# Nanobody mutations against a bacterial HTH domain protein

The target was a bacterial DNA binding HTH domain-containing protein: MSKKKNIGRNHYQSISKKLFSENKINKEFEARLNLLTLEELISLKLENSAKLVNGKLFGFPIWKTSNLIFKDSLIKFALSATKSHKEAANLLGLTLQELKIFIRKYKVNEQLE

The starting nanobody, numbered sequentially like the target: QVQLQESGGGLVQAGGSLRLSCAASGRTSSTKAMGWFRQAPGKEREFVAAIFSIGDETYDADSVKGRFAISRDNAKNTVYLQMNSLKPEDTAVYYCAAAGDYIGIANYRPYPYWGQGTQVTVSS

Here is the predicted structure of the unmutated complex.
């Protein structure tokens, strides 16, 4: 009876390395980023996004979708910062089973390609 | 680069149904939302419906709510627009579009990728 050598392993993808390679951020940007709280960064990004559409955000279900966007980002961060799904679940304060459900719900693996 | 190809347009009687398809190819993992817009002669491009890459969340314009439904088949990288109870005012060229961000998806400006369009004509 053979045993599996690996039960699971995170695909490690640092968001900062990705964004550097895409030329979307630099050292100066990261230094300025560290001056902002998380809620300031979120609010600033929303404000800048509104400028792109001349303030035409009405009718967009932002209240409902913001929860999805934020939790998707948290899961991806945890997967990039740990070596296993179990460690990622611990980081997020979830059980392993809960993490697996959320990965499927938000289609995280389909977004990593 | 993302390439989009619409299909399924045509002529249909008022009250009828039609299903549009939008096949996506290229770097489809970089898209965060896909949507349908339409443009009647002499009018600006109007938002119809969108679907997010996260959780298959959808959003429909008020003018089509309850009549049109957007959906996605991730295995085929294809987005669909089911159009029911069609009216003559639904006559337009329908465009598929893809965006790299979630905010403002009801506005056409944030969408960098567009298909060529497919004509839908609803006769009275």
């Amino acid at each position: 009876m053979s045993k599996k050598k690996n039960i699971g392993r995170n695909h490690y993808q640092s968001i900062s390395k990705k964004l550097f390679s895409e030329n979307k951020i630099n050292k100066e940007f990261e230094a300025r980023l560290n001056l902002l709280t998380l809620e300031e960064l979120i609010s600033l990004k929303l404000e800048n996004s509104a400028k792109l559409v001349n303030g035409k955000l009405f009718g967009f279900p932002i209240w409902k979708t913001s929860n999805l966007i934020f939790k998707d980002s948290l899961i991806k961060f945890a997967l990039s910062a740990t070596k296993s799904h179990k460690e990622a679940a611990n980081l997020l304060g979830l059980t392993l089973q809960e993490l697996k459900i959320f990965i499927r719900k938000y289609k995280v693996n389909e977004q990593l390609e | 680069q993302v390439q989009l190809q619409e299909s399924g347009g045509g002529l249909v009687q008022a009250g009828g149904s039609l299903r549009l398809s939008c096949a996506a190819s290229g770097r489809t993992s970089s898209t965060k939302a896909m949507g349908w817009f339409r443009q009647a002669p002499g009018k600006e491009r109007e938002f119809v419906a969108a679907i997010f890459s996260i959780g298959d969340e959808t959003y429909d314009a008020d003018s089509v709510k309850g009549r049109f439904a957007i959906s996605r088949d991730n295995a085929k990288n294809t987005v669909y627009l089911q159009m029911n109870s069609l009216k003559p005012e639904d006559t337009a060229v329908y465009y598929c579009a893809a965006a790299g961000d979630y905010i403002g998806i009801a506005n056409y400006r944030p969408y960098p990728y567009w298909g060529q369009g497919t004509q839908v004509t609803v006769s009275s």

Every structure described here, and every gain, loss or lack of change, is a computational estimate and was not measured.

## CDR2 and CDR3 along the target's central loop

Round 1 combined Y59F+N107S. In CDR2, Y59 lay against target G59 and P61 and hydrogen-bonded to the G59 backbone, while N107 in CDR3 touched target V53. The pair was predicted to be neutral, and the starting design remained the current lead. F59 lost the hydrogen bond and only grazed G59, and S107 still reached V53, so the lost contacts apparently mattered little in this setting.

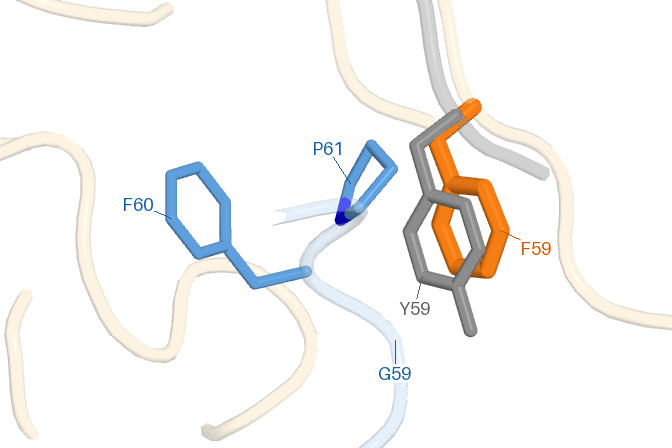
Y59F near target G59, F60 and P61, with the old side chain in gray, the new one in orange and target residues in blue. Dashes in these pictures mark polar contacts in a single prediction; the discussion ignores those that don't recur across predictions.

Round 2 tested S53D, at a CDR2 serine that brushed target Y106, K107 and Q111. The mutant scored level with the current lead and was not kept. D53 only skimmed Q111 and formed no salt bridge with K107, which may explain why the added charge achieved little.

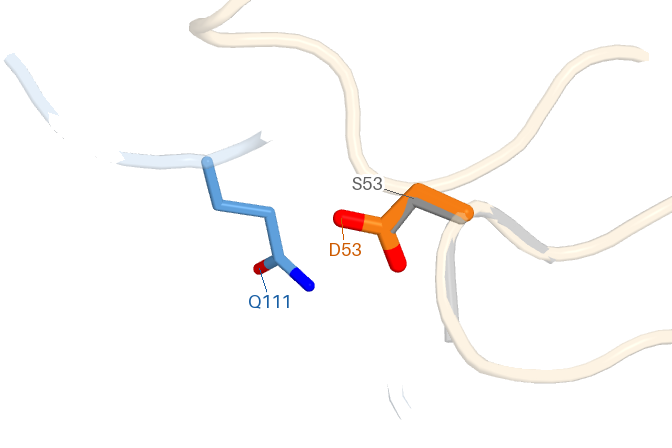
S53D beside target Q111.

Round 3 paired G55A+A106W. G55 had lightly touched target K105 and Y106, and the nanobody's A106 had no lasting partner. This design was expected to be a stronger binder and became the current lead. A55 rested against target Y106 and formed a backbone-to-backbone hydrogen bond with it, while W106 covered target F60 and P61. Either the new bond or the extra buried nonpolar surface could have helped.

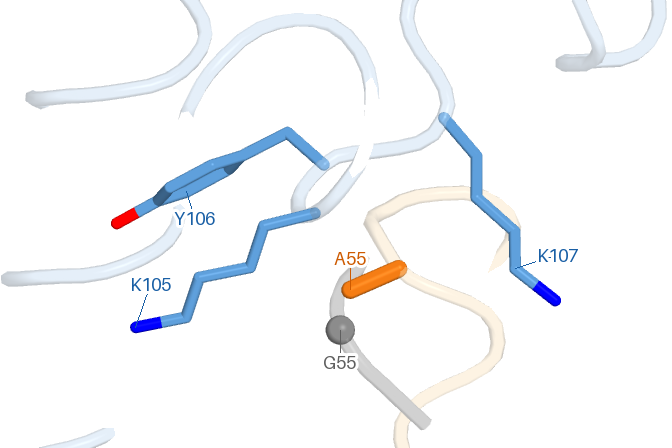
G55A beside target K105, Y106 and K107.

Round 4 introduced G104L in CDR3, where glycine made only faint contact with target V53 and L57. The predicted effect was negative, so the mutation was dropped. L104 reached target S49, V53, L57 and F60, a seemingly suitable and largely hydrophobic patch, although the nanobody's Y59 lost a hydrogen bond to target T65. The new contacts do not explain the decline.

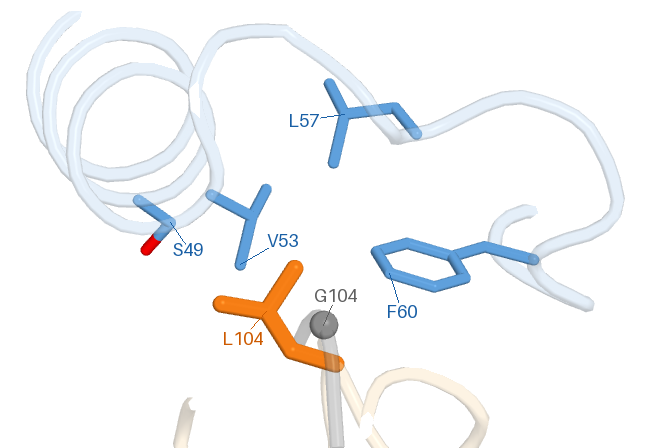
G104L among target S49, V53, L57 and F60.

Round 5 joined I54L+G104A. I54 sat against target L68, I69, D72 and Y106, and G104 again just skirted V53 and L57. The design scored far below the current lead and was discarded. The nanobody could not be placed reliably on the target, leaving no contacts to interpret and no way to divide the blame.

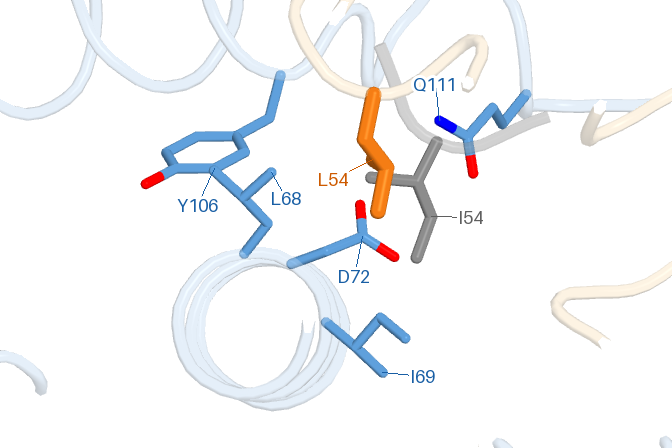
I54L with target L68, I69, D72, Y106 and Q111.

In round 6, N107W replaced the asparagine lying against target V53. It was predicted to be strongly deleterious and was rejected. W107 touched target S49, V53 and L57, but the nanobody settled in a different position and its E57 lost a salt bridge to target K64. The bulky ring probably could not fit without disturbing the rest of the interface.

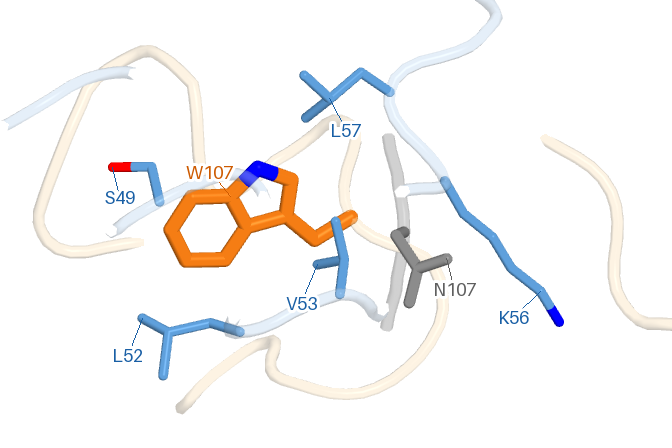
W107 of the N107W mutant near target S49, V53 and L57.

## CDR1 and the helix contacts of CDR3

Round 7 made T28V in CDR1, at a threonine that grazed target L112. The predicted effect was negligible, and the current lead stood. V28 had no persistent target contact, suggesting that this position was too peripheral for the loss of a hydroxyl to matter.

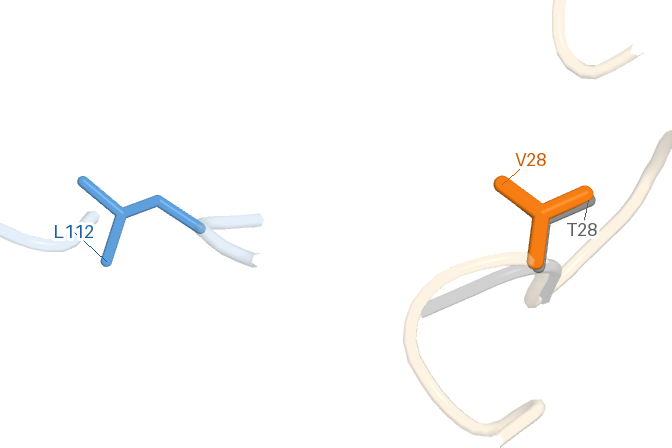
T28V near target L112.

Round 8 brought together G104F+R109E. G104 had little hold on target V53 and L57, and R109 merely brushed target L52 and N54. The pair came out ahead in the prediction and was carried forward. F104 spread across target S49, A50, V53, L57, F60 and I62. E109 lay against L52 and V53 and formed a salt bridge with target K56, and the nanobody's N107 gained a hydrogen bond to the K56 backbone. A well-filled hydrophobic patch and an acid facing a lysine are both plausible reasons, but neither mutation was tested alone.

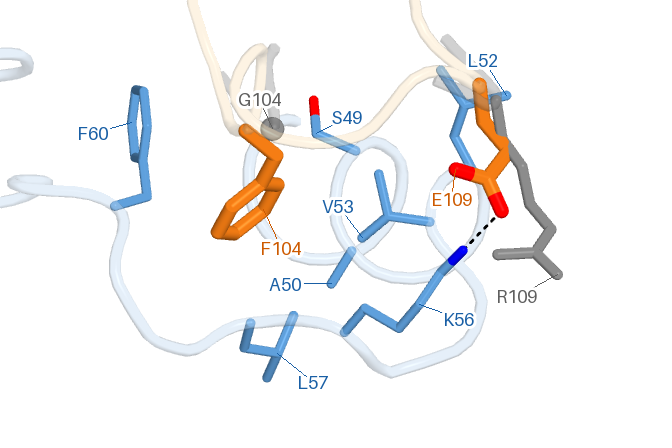
G104F+R109E with target S49, A50, L52, V53, K56, L57 and F60.

Round 9 tried N107S alone, now that the asparagine both touched target V53 and bonded to the K56 backbone. The mutant was expected to be a much weaker binder and was set aside. S107 kept the V53 contact but lost the hydrogen bond, probably because serine was too short. In round 1, where the same mutation was part of a neutral pair, that bond had not yet formed. A residue's value can thus change as its neighbors change.

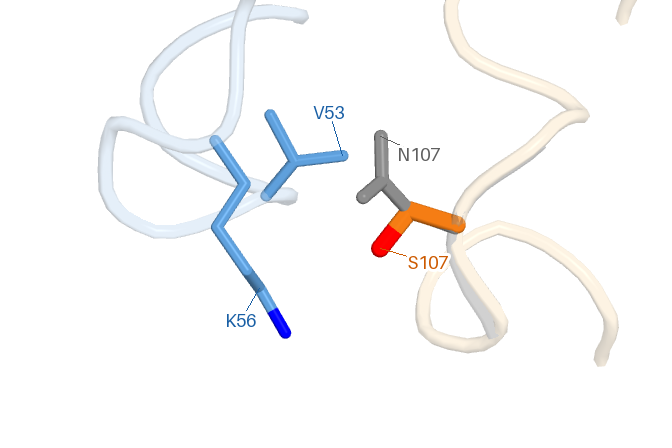
N107S beside target V53 and K56.

## The target surface from F58 to L68

Round 10 tested E57Y, at a CDR2 glutamate that made a salt bridge with target K64 and touched L68. The mutation was predicted to be beneficial and joined the current lead. Y57 lay along target K64, T65 and L68, and the nanobody's Y59 regained its bond to the target G59 backbone. An aromatic ring can cover both a leucine and the hydrocarbon stem of a lysine, which may have been worth more than an exposed salt bridge.

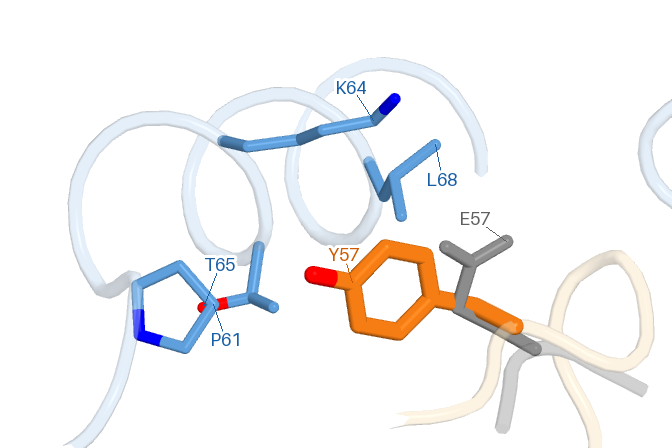
E57Y with target P61, K64, T65 and L68.

Round 11 made W106V. By then the nanobody's tryptophan touched target L57, F58, F60 and I62 and hydrogen-bonded to the F58 backbone. The valine variant scored above the current lead and replaced it. V106 contacted only target G59 and F60, while the nanobody's I103 gained contact with target S49. The smaller side chain may have let CDR3 seat more comfortably, though the contacts alone do not account for the gain.

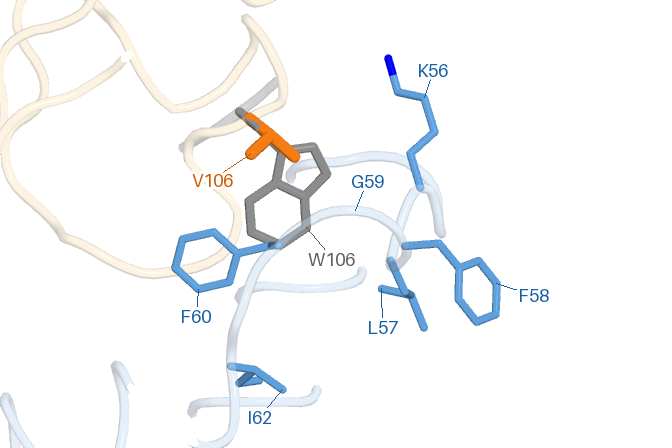
W106V along target K56, L57, F58, G59, F60 and I62.

## Side chains facing the target's helices

Round 12 combined A55M+Y102G. A55 held its backbone bond and contact with target Y106, and the nanobody's Y102 leaned on target I69. The predicted effect was strongly negative, and neither mutation was kept. M55 touched target K105 and Y106 without the backbone bond, and G102 hardly reached F60 or I69. Nearby, nanobody I103 lost target S49 and F104 lost target F60. Crowding at position 55, a looser CDR3, or both could have been responsible.

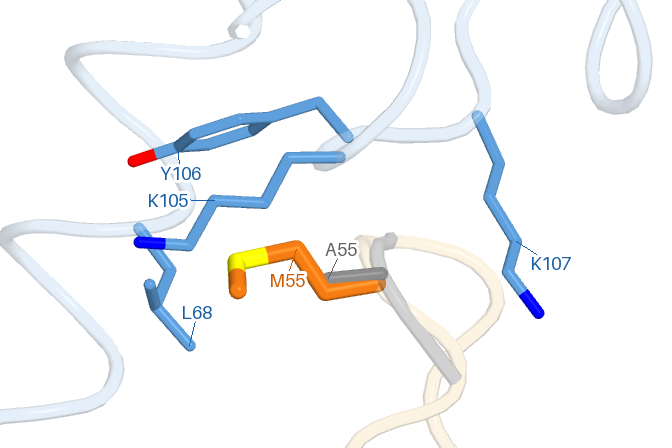
A55M near target L68, K105, Y106 and K107.

Round 13 isolated I54L, with the isoleucine then resting on target I69, D72 and Y106. The mutant came out behind in the prediction and was dropped. L54 touched target L68, I69 and D72 but no longer Y106. The two side chains are isomers, so isoleucine's branching probably suited this spot better, which would also fit round 5.

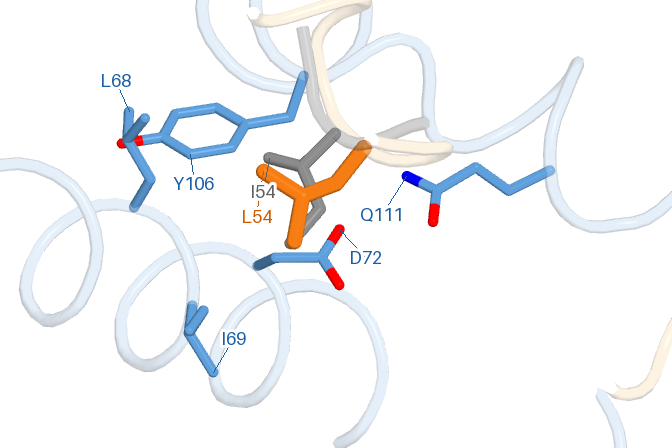
I54L among target L68, I69, D72, Y106 and Q111.

Round 14 paired E109K+P110F. Both original residues lay against target L52 and V53, and E109 also made the salt bridge to K56. The design was expected to be a far weaker binder, so the current lead stayed. K109 only grazed target L52 and N54, F110 retained just V53, and the nanobody's I103 and F104 lost contacts too. Reversing the charge near a target lysine and removing proline's restraint on the loop were both likely costs, but their shares are unknown.

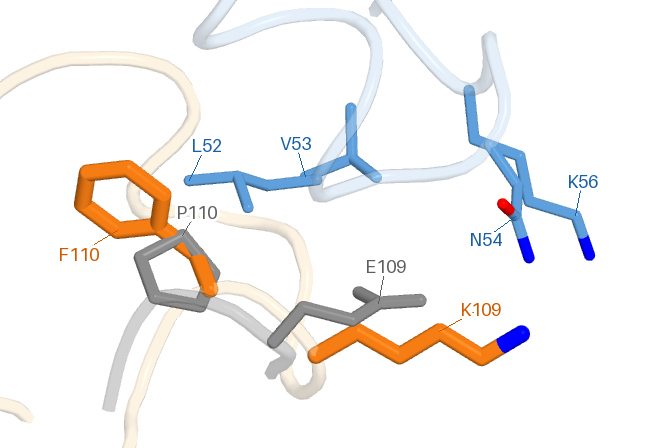
E109K+P110F near target L52, V53, N54 and K56.

Round 15 tested S29R+F104L. S29 in CDR1 skimmed target E113, while F104 occupied the patch of target S49, A50, V53, L57, F60 and I62. The pair scored below the current lead and was not adopted. R29 found no stable partner, and L104 lost A50, F60 and I62. Together with round 4, this suggested that leucine fitted the patch less well than phenylalanine, although S29R may have contributed.

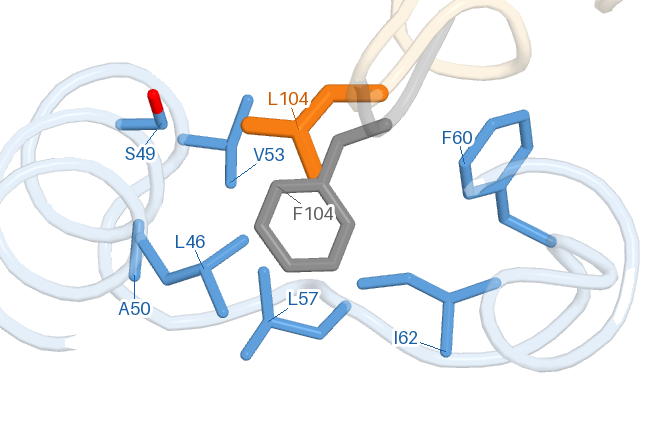
F104L with target L46, S49, A50, V53, L57, F60 and I62.

## Around target K56, Y106 and P61

Round 16 made Y108F, at a CDR3 tyrosine in light contact with target K56. It was predicted to be neutral and was not retained. F108 touched K56 just as lightly, so the hydroxyl seemed to contribute little.

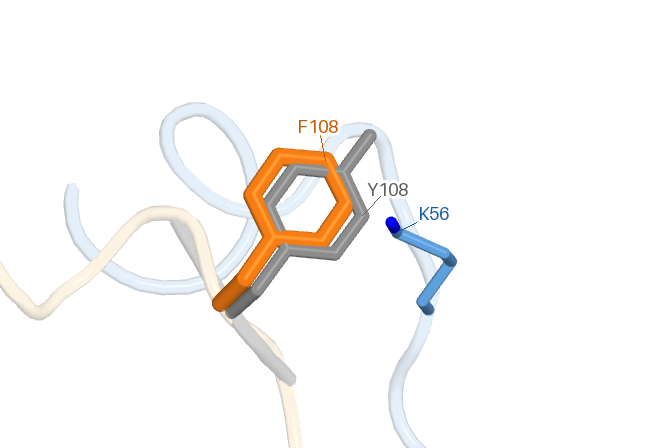
Y108F beside target K56.

In round 17, A55W replaced the alanine that touched target Y106 and bonded to its backbone. This was predicted to be deleterious, and alanine stayed. W55 reached target L68, F102 and K105, its backbone bond moved to K105, and the neighboring nanobody I54 lost target I69. As with methionine, a large side chain seemed to disrupt the close approach to Y106.

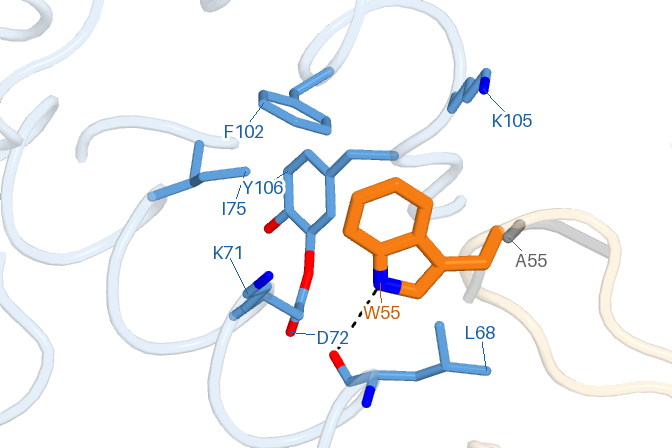
A55W among target L68, D72, F102, K105 and Y106.

Round 18 tried S53H, with the serine now resting against target Q111. The mutant came out even in the prediction, leaving the current lead unchanged. H53 made only glancing contacts with target Y106, K107 and Q111. Like the aspartate before it, histidine apparently found little to hold at this edge.

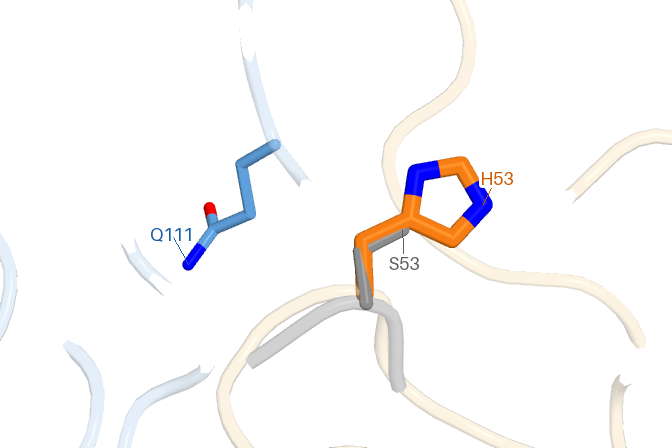
S53H beside target Q111.

Round 19 combined F52Q+Y59K in CDR2. F52 lay against target F60 and T65, while Y59 touched P61 and bonded to the target G59 backbone. The pair scored far below the current lead and was rejected. No dependable binding arrangement emerged. Replacing two aromatic rings with flexible polar chains plausibly removed important packing, but the two effects could not be separated.

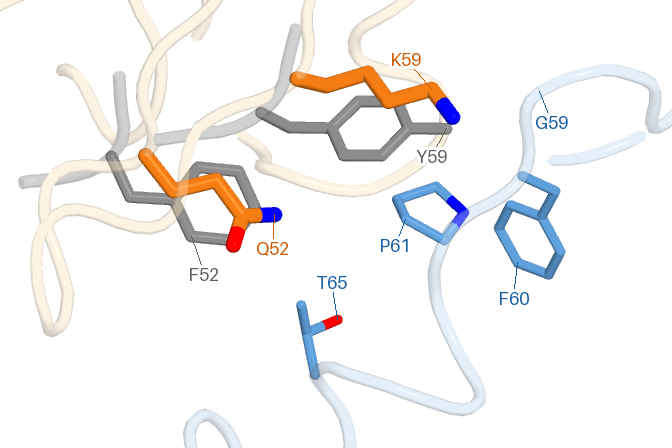
F52Q+Y59K with target G59, F60, P61 and T65.

## What this target wants from a binder

The best design came from round 11 and carried G55A+E57Y+G104F+A106V+R109E relative to the start. Its interface was modelled with confidence, and it was expected to be a much stronger binder than the starting nanobody.

Its sequence was: QVQLQESGGGLVQAGGSLRLSCAASGRTSSTKAMGWFRQAPGKEREFVAAIFSIADYTYDADSVKGRFAISRDNAKNTVYLQMNSLKPEDTAVYYCAAAGDYIFIVNYEPYPYWGQGTQVTVSS

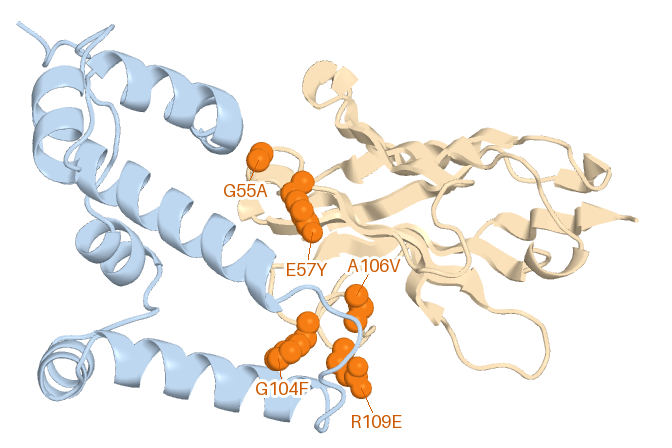
The whole final complex, with the target in pale blue, the nanobody in pale orange and side chains that differ from the start as orange spheres.

In CDR3, the predictions favored hydrophobic coverage of the target surface around V53, L57, F60 and I62. Phenylalanine at nanobody position 104 sat at its center, flanked by I103 and I105, and a compact valine was preferred to tryptophan at 106. Polar contacts bordered this core: N107 bonded to the target K56 backbone, E109 paired with the K56 side chain, and the unmutated D101 paired with target K45. The best design also kept Y102 against target I69 and P110 against L52 and V53.

In CDR2, the predictions favored isoleucine at 54 and a small alanine at 55 against target Y106, and tyrosine at 57 along target K64, T65 and L68. The aromatic F52 and Y59 remained beside the target's central loop, and the unmutated D56 paired with target K107. Nanobody positions 28, 53 and 108 were indifferent to the substitutions tried.

The predictions argued against bulk at nanobody positions 55 and 107, leucine at 54 or 104, and shortening N107 once its hydrogen bond had formed. They also disfavored the paired changes A55M+Y102G, E109K+P110F and F52Q+Y59K. Side chains that fitted while preserving their neighbors' contacts generally fared better than those that simply touched more of the target.